# Side-chain choices in a nanobody against a bacterial phospholipid-binding protein

The target, a bacterial phospholipid-binding protein: MNIWGKLLLGSLLAASTQASLALEMQSPDVSNQVRMKKQQEYKGFGCDGGNISPTLRWKDIPSGTKSFALTIHDPDAPRSGGWWHWVVFNIPRDTRILPANAGDPASGLMPKQAVQSKTDFGVGGYGGPCPPKGHGIHHYNITLHALDVEKLPLKADTPAAEVKRHIDQHRLADSTITGLYSRK

The starting nanobody: EVQLVESGGGLVQPGGSLRLSCAASGFTISNNMVGWFRQAPGQEREFVAWIMVPFDMLYYSDSAKGRFTISRDNAKNTVYLQMNSLKPEDTGVYFCAKENVDTGSSSDEQSWGQGTQVTVSS

Folding the sequences together gives this model.
């Protein structure tokens, strides 16, 4: 009976499950593949939403993490590189929550060391979904990036694509929630 | 006052082409979003295309993508819709629309033209 020799190999596979400690972001305000609320919609360009950035929480921080960056990106915008709705870097390592409306630079809710850099709206801070009426569903990728440096050597007026390139060079892990939005 | 005047509609056979024009006055298209909607008899008005002029961003409905092209001429303050490979399902009244992006008011503040008839039939 050769069945017993196969049981010893099964126990070795359980020791390799460290992947369950992956960076995890959650939100009470946005769920993956779910329509975002009117309160998140942009205010401007014909949109009349609340422009309130969602509450974001995270856990399971990778070893070696020295800071975070946060991006919101719409790849469905019909231009090379999509549309950057929110770009934040230098979020301190001990940060675990961005409260609702942290994306308003006047709110004081973003950690002081963090930089809310220029979006494709031309200004820093959160700019919510504003897909053109009738175009259909857009995907808004809300991504938290764990970085191996304390600071990116960038300024608030640095273009979003350049910020993203520096994020990519230093990223240890990421976590994404994709919100959906459309207007009729 | 804002005005949008459509032209270029007509009768065409399936597979044919038409070019619609939207002449704008009372605002400058170069700082606005301008587009096209259509309405078939007994149907709701449906999206065809937008151009967000400051960024040259072009949006198309699924039915228009690959067959229609939206464009602009800032000097003439005019937006165009080139319609190729026309199908009977494209029949309807085509309206030019402007999104009022500077008002800070309700998203329902669109300005519309009177429309131009497009008929695709054999």
């Amino acid at each position: 009976m050769n069945i017993w020799g196969k049981l010893l190999l099964g126990s070795l596979l359980a020791a390799s499950t460290q992947a369950s400690l992956a960076l995890e972001m959650q939100s009470p305000d946005v769920s993956n593949q779910v329509r975002m609320k009117k309160q998140q919609e942009y205010k401007g360009f014909g949109c009349d939403g609340g422009n309130i950035s969602p509450t974001l929480r995270w856990k399971d921080i990778p070893s070696g993490t020295k800071s975070f960056a946060l991006t919101i990106h719409d790849p469905d915008a019909p231009r090379s590189g999509g549309w950057w709705h929110w770009v934040v870097f230098n979020i301190p390592r001990d940060t675990r929550i961005l409260p609702a409306n942290a994306g308003d630079p006047a709110s004081g809710l973003m950690p002081k060391q963090a930089v809310q850099s220029k979006t494709d709206f031309g200004v820093g801070g959160y700019g919510g979904p504003c897909p053109p009426k009738g175009h259909g569903i857009h995907h808004y990728n809300i991504t938290l990036h764990a970085l191996d440096v304390e600071k990116l050597p960038l300024k608030a007026d640095t273009p979003a694509a350049e910020v993203k390139r520096h994020i990519d060079q230093h990223r240890l892990a990421d976590s994404t929630i994709t919100g959906l939005y459309s207007r009729k | 006052e804002v005005q949008l005047v459509e032209s270029g509609g007509g009768l065409v056979q399936p597979g044919g082409s038409l070019r619609l024009s939207c002449a704008a006055s009372g605002f400058t298209i170069s700082n606005n979003m301008v587009g096209w909607f259509r309405q078939a008899p007994g149907q709701e008005r449906e999206f065809v295309a937008w151009i967000m002029v400051p960024f040259d961003m072009l949006y198309y409905s699924d039915s228009a993508k690959g067959r229609f092209t939206i464009s602009r001429d800032n000097a003439k303050n005019t937006v165009y819709l080139q319609m190729n490979s026309l199908k009977p399902e494209d029949t309807g009244v085509y309206f030019c629309a402007k999104e009022n992006v500077d008002t800070g008011s309700s998203s329902d503040e669109q300005s519309w033209g009177q429309g131009t008839q497009v008929t695709v039939s054999s």

The site is mostly loops, plus strand residues such as target Trp83. Target Phe45 meets binder Met52, Phe55 and Val101, while the target's Ala77 to Arg79 stretch and Trp83 accommodate binder Met57. The target loop from Pro132 to His135 lies against binder Met33, Phe47, Trp50 and Tyr59, and binder Glu99 forms a salt bridge with target Arg183.

Numbering is sequential along each chain and follows no antibody scheme. Nobody has measured affinity for this comparison, so every structure and outcome is a prediction. Each variant is made from, and compared with, the best design so far, called the incumbent.

## CDR3 and the patch around target Phe45

The first variant changes binder threonine 103 to serine, at a CDR3 position with no consistent contact with the target. The substitution is predicted to be neutral, and the starting design remains the incumbent. Serine finds no steady partner either, so the missing methyl group probably contributes little.

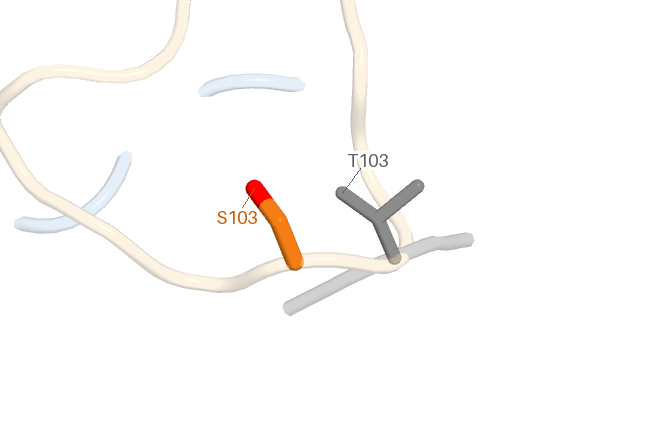
Threonine 103 to serine, with the old side chain gray and the new one orange; target residues, blue in close-ups, are too distant to appear. Dashes in these pictures mark polar contacts in a single prediction; the text goes by what most predictions agree on, which may be fewer bonds.

Binder Phe55, in CDR2, rests against target Phe45 and Trp83. With phenylalanine 55 to glutamate, the design ranks far worse. It has no reliable placement on the target, plausibly because a carboxylate is costly to bury and cannot replace a ring among aromatic neighbours.

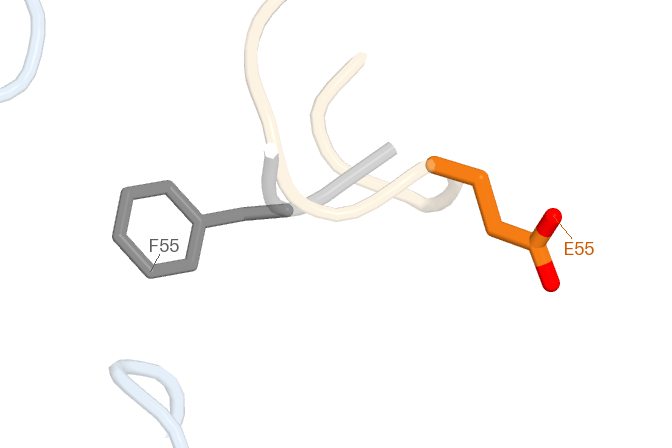
Phenylalanine 55 to glutamate, with the old binder overlaid on the new pose and no target residue in range.

Methionine 52 to phenylalanine alters another CDR2 side chain that leans on target Phe45. The modelled interface improves, and this variant becomes the incumbent. Phe52 keeps the same partner, although binder Met57 loses its contact with target Ala77. A rigid ring may offer the target's phenylalanine a better matched surface than flexible methionine does.

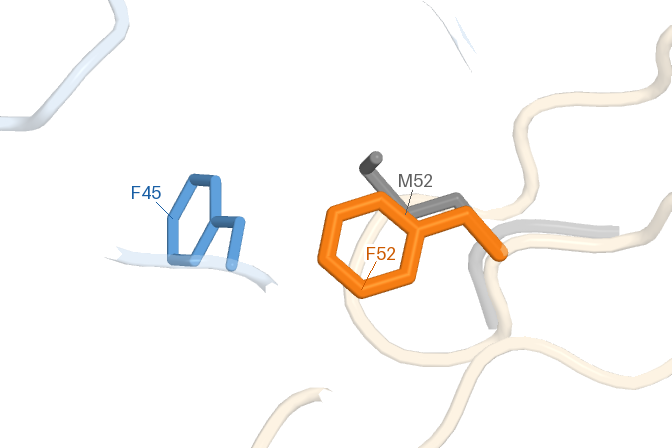
Methionine 52 to phenylalanine, beside target Phe45.

## Along the loops carrying target Pro78 and Pro132

Binder Leu58, in CDR2, only grazes target Pro78. Changing leucine 58 to proline is expected to hurt badly, and no dependable bound arrangement emerges. Such a light contact hardly explains the loss. More likely proline, which restricts the backbone and lacks an amide hydrogen, distorts the segment holding binder Met57 and Tyr59.

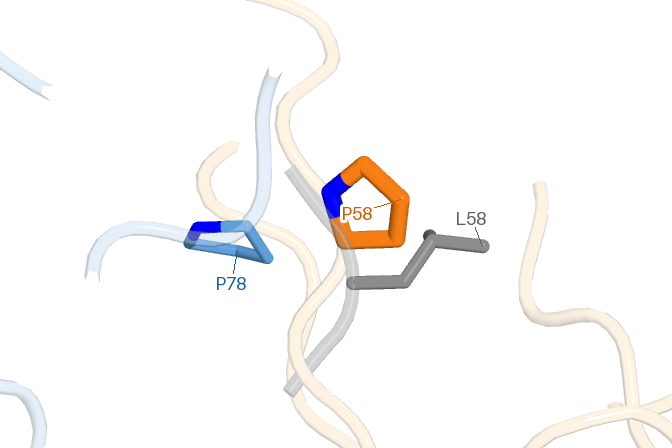
Leucine 58 to proline, shown with target Pro78.

In CDR1, methionine 33 to isoleucine replaces a side chain lying against target Pro132. The modelled interface deteriorates sharply, leaving the binder's position uncertain. Both residues are hydrophobic and similar in size, which suggests that shape matters: isoleucine branches near the backbone and has a shorter reach.

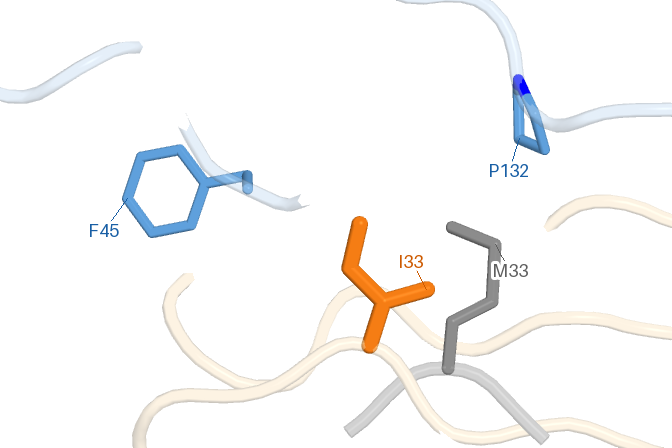
Methionine 33 to isoleucine, with target Phe45 and Pro132.

Glutamine 110 to tryptophan puts a large ring at a CDR3 position that just brushes target Lys133. This variant is predicted to bind much more weakly and cannot be placed with confidence. The old contact offers little explanation, though the added bulk might disturb the conformation of CDR3.

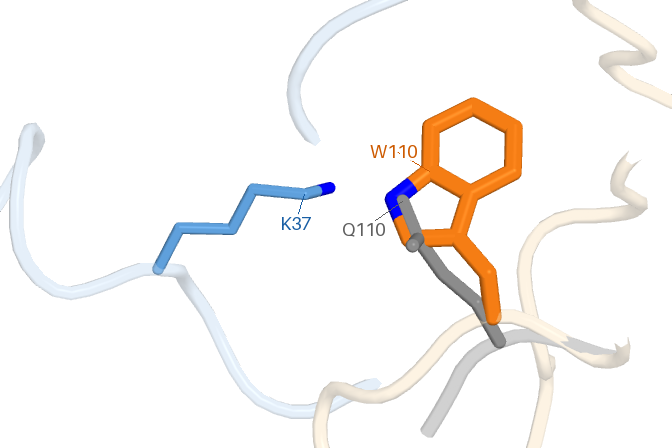
Glutamine 110 to tryptophan near target Lys37, with the old binder superimposed on the new pose.

Binder Met57, in CDR2, nestles against target Pro78, Arg79 and Trp83. Substituting methionine 57 to tryptophan is predicted to be strongly deleterious. The resulting model is too uncertain to assign contacts, but a broad, rigid indole may not fit a space that methionine can bend into.

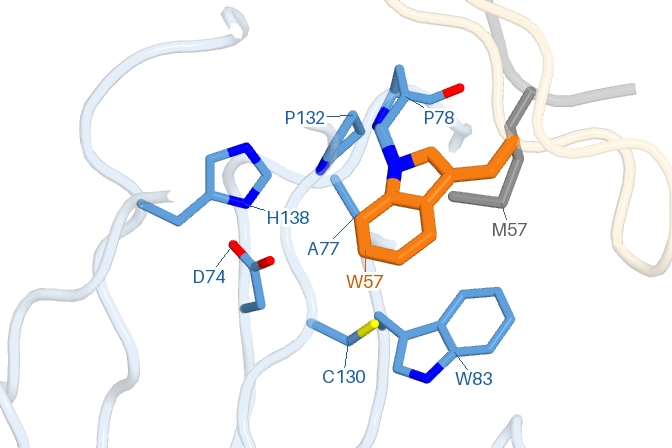
Methionine 57 to tryptophan, among target residues including Ala77, Pro78, Trp83 and Pro132.

Tyrosine 59 to arginine affects the CDR2 residue that spans target Pro78, Pro132 and His135. The variant ranks far worse, with no trustworthy binding geometry. Aromatic rings stack well against proline, and a flexible, charged side chain probably cannot supply the same surface.

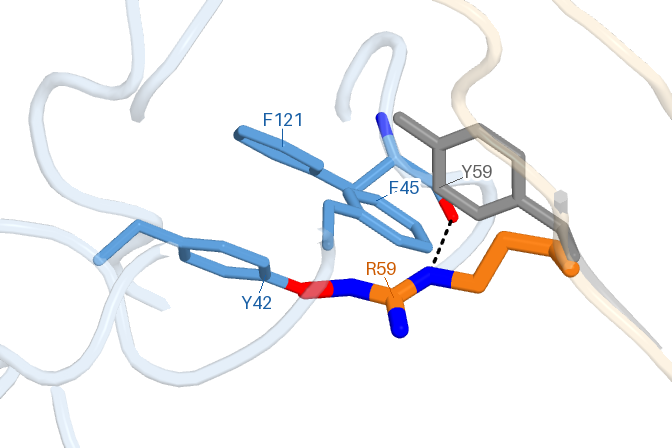
Tyrosine 59 to arginine with target Tyr42, Phe45 and Phe121, the old binder overlaid on the new pose.

## The CDR3 side of target Phe45

Binder Val101 contacts target Phe45 from CDR3. Changing valine 101 to methionine is expected to help, and the new incumbent carries both Phe52 and Met101. The methionine still sits against target Phe45, while binder Asp108 gains a backbone hydrogen bond to target Lys133. The longer side chain may cover the ring better, or let CDR3 settle in a way that permits that bond.

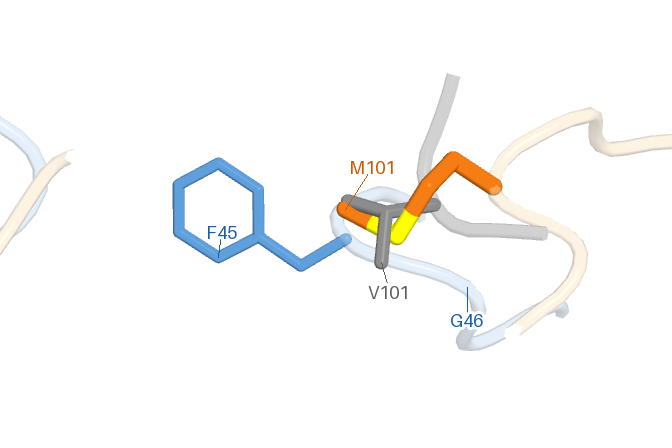
Valine 101 to methionine, next to target Phe45 and Gly46.

## Across the CDR2 face

Tyrosine 59 to asparagine puts a small amide in place of the binder ring that meets target Pro78, Pro132 and His135. Predicted binding is much weaker, and the complex is poorly defined. Asparagine can form hydrogen bonds, but it is presumably too short to bridge these target loops.

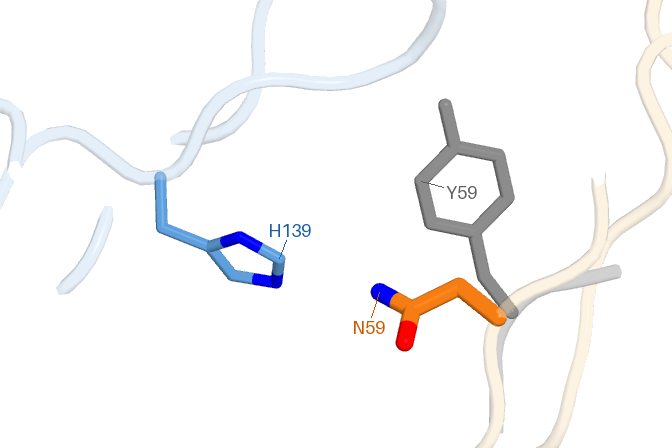
Tyrosine 59 to asparagine with target His139, the old binder superimposed on the new pose.

The incumbent's Phe52 lies against target Phe45. With phenylalanine 52 to glutamate, the modelled interface deteriorates severely and no convincing orientation remains. Methionine and phenylalanine both present nonpolar surfaces here, so the likely problem is a charge facing a hydrophobic ring.

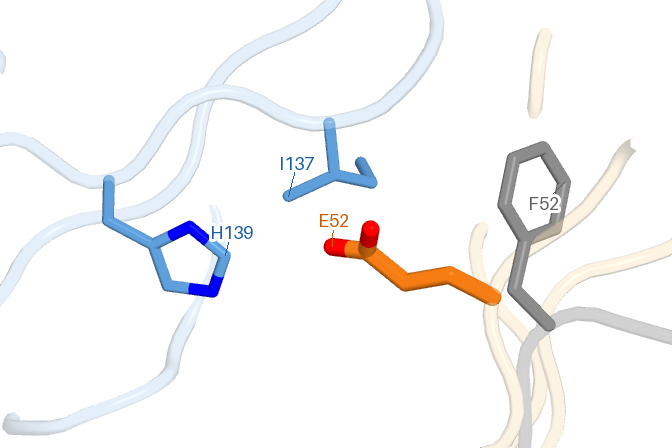
Phenylalanine 52 to glutamate with target Ile137 and His139, the old binder overlaid on the new pose.

Another variant takes binder tyrosine 59 to threonine, again at the contact with target Pro78, Pro132 and His135. It ranks far worse than the incumbent, and its placement is unreliable. Taken with arginine and asparagine, this suggests that the broad ring matters and that hydrogen-bonding ability alone cannot replace it.

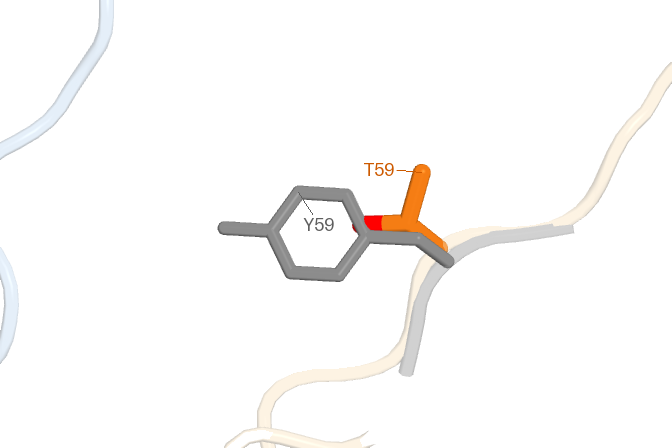
Tyrosine 59 to threonine, with the old binder aligned to the new pose and no target residue near enough to show.

Methionine 57 to serine shortens the binder side chain that reaches target Pro78, Arg79 and Trp83. This is expected to hurt greatly, and the model settles on no credible complex. Serine probably leaves the space underfilled where tryptophan overfills it, pointing to a need for a medium-sized, adaptable residue.

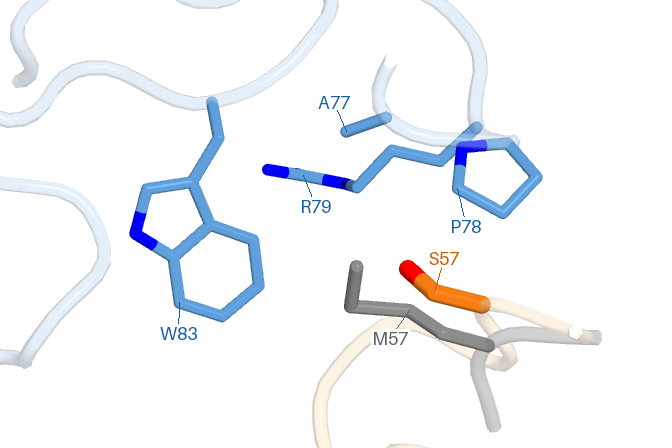
Methionine 57 to serine, with target Ala77, Pro78, Arg79 and Trp83.

Phenylalanine 55 to tryptophan enlarges the binder ring that touches target Phe45 and Trp83. The substitution is predicted to be highly deleterious. Trp55 keeps the same partners, so the contacts do not explain the result. Given the glutamate outcome too, the position may require both the nonpolar character and the particular size of phenylalanine.

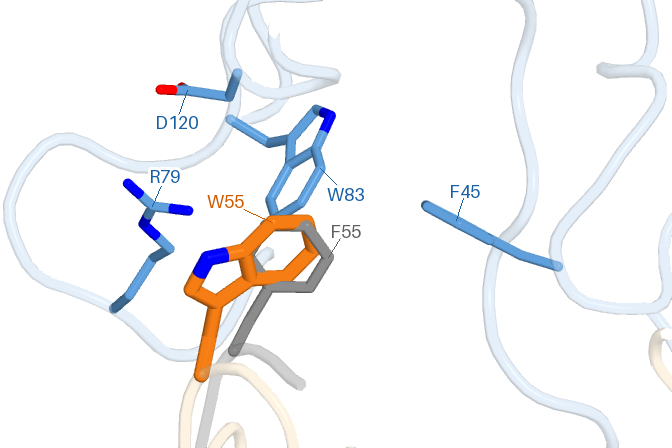
Phenylalanine 55 to tryptophan, with target Phe45, Arg79, Trp83 and Asp120.

Changing phenylalanine 52 to tyrosine adds a hydroxyl to the binder ring facing target Phe45. The variant ranks worse, though by less than glutamate at this position. Tyr52 only skims target Phe45 and Trp83, and binder Phe55 loses its contact with target Phe45, while binder Met57 regains target Ala77. The hydroxyl seems to shift the aromatic cluster, perhaps because it needs room or a polar partner.

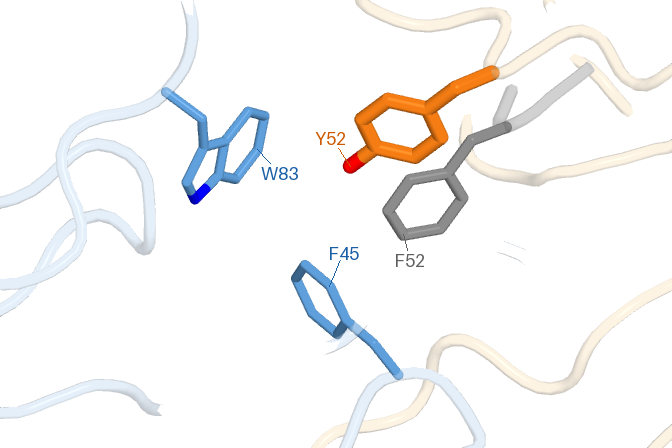
Phenylalanine 52 to tyrosine, beside target Phe45 and Trp83.

Binder Trp50 presses against target Pro132 and hydrogen bonds to the backbone of target Lys133. With tryptophan 50 to proline, the design is predicted to bind far more weakly and has no well-supported bound position. Proline removes both the large ring and the hydrogen-bond donor, and may also strain the backbone; this variant cannot separate those effects.

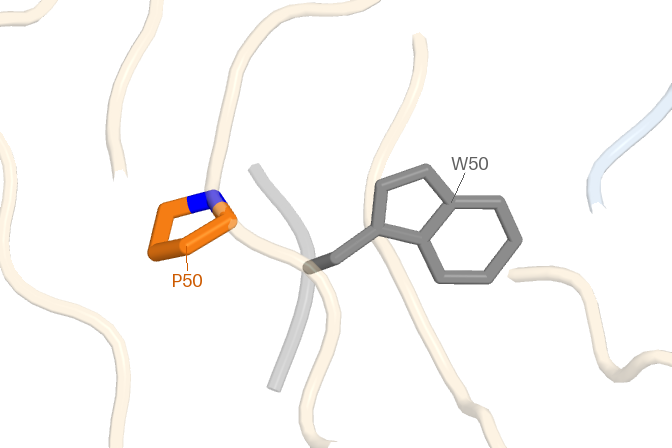
Tryptophan 50 to proline, with the old binder overlaid on the new pose and no target residue in range.

## The interface as a whole

The best design overall carries methionine 52 to phenylalanine and valine 101 to methionine: EVQLVESGGGLVQPGGSLRLSCAASGFTISNNMVGWFRQAPGQEREFVAWIFVPFDMLYYSDSAKGRFTISRDNAKNTVYLQMNSLKPEDTGVYFCAKENMDTGSSSDEQSWGQGTQVTVSS

It ranks far better than the start, although its predicted interface is only moderately confident. Binder Glu99 now forms salt bridges with target Lys133 as well as Arg183. Binder Asp108 keeps its backbone hydrogen bond to target Lys133 but lies near target Asp48, a possible source of repulsion.

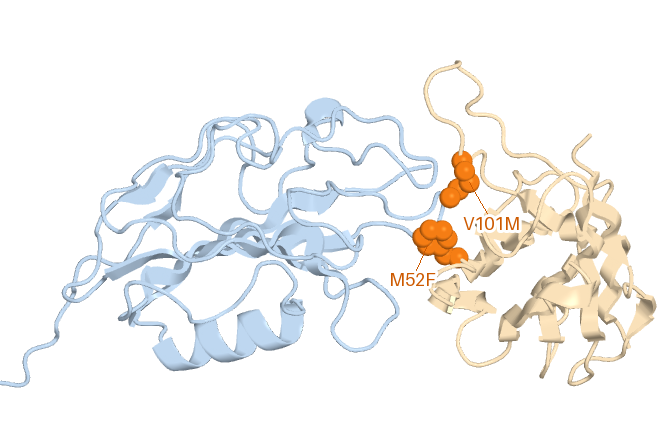
The whole final complex, with the target pale blue, the binder pale orange and the side chains that differ from the start as orange spheres.

The predictions favor a closely fitted, nonpolar surround for target Phe45, with phenylalanine at binder positions 52 and 55 and methionine at 101. Against the target's Pro78 and Pro132 loops, they favor flexible, unbranched methionines at binder positions 33 and 57, together with the broad rings of Trp50 and Tyr59. Binder Phe47, a framework residue against target Gly134 and His135, and the acidic binder Glu99 complete the modelled interface, though no variant tests them.

The substitutions to avoid, by the same predictions, are a negative charge at binder position 52 or 55, a hydroxyl on the ring at 52, tryptophan at 55, 57 or 110, a branched residue like isoleucine at 33, a small one at 57, loss of the ring at 59, and proline at 50 or 58. This site appears to want hydrophobic side chains of the right shape, and extra bulk is no substitute for fit.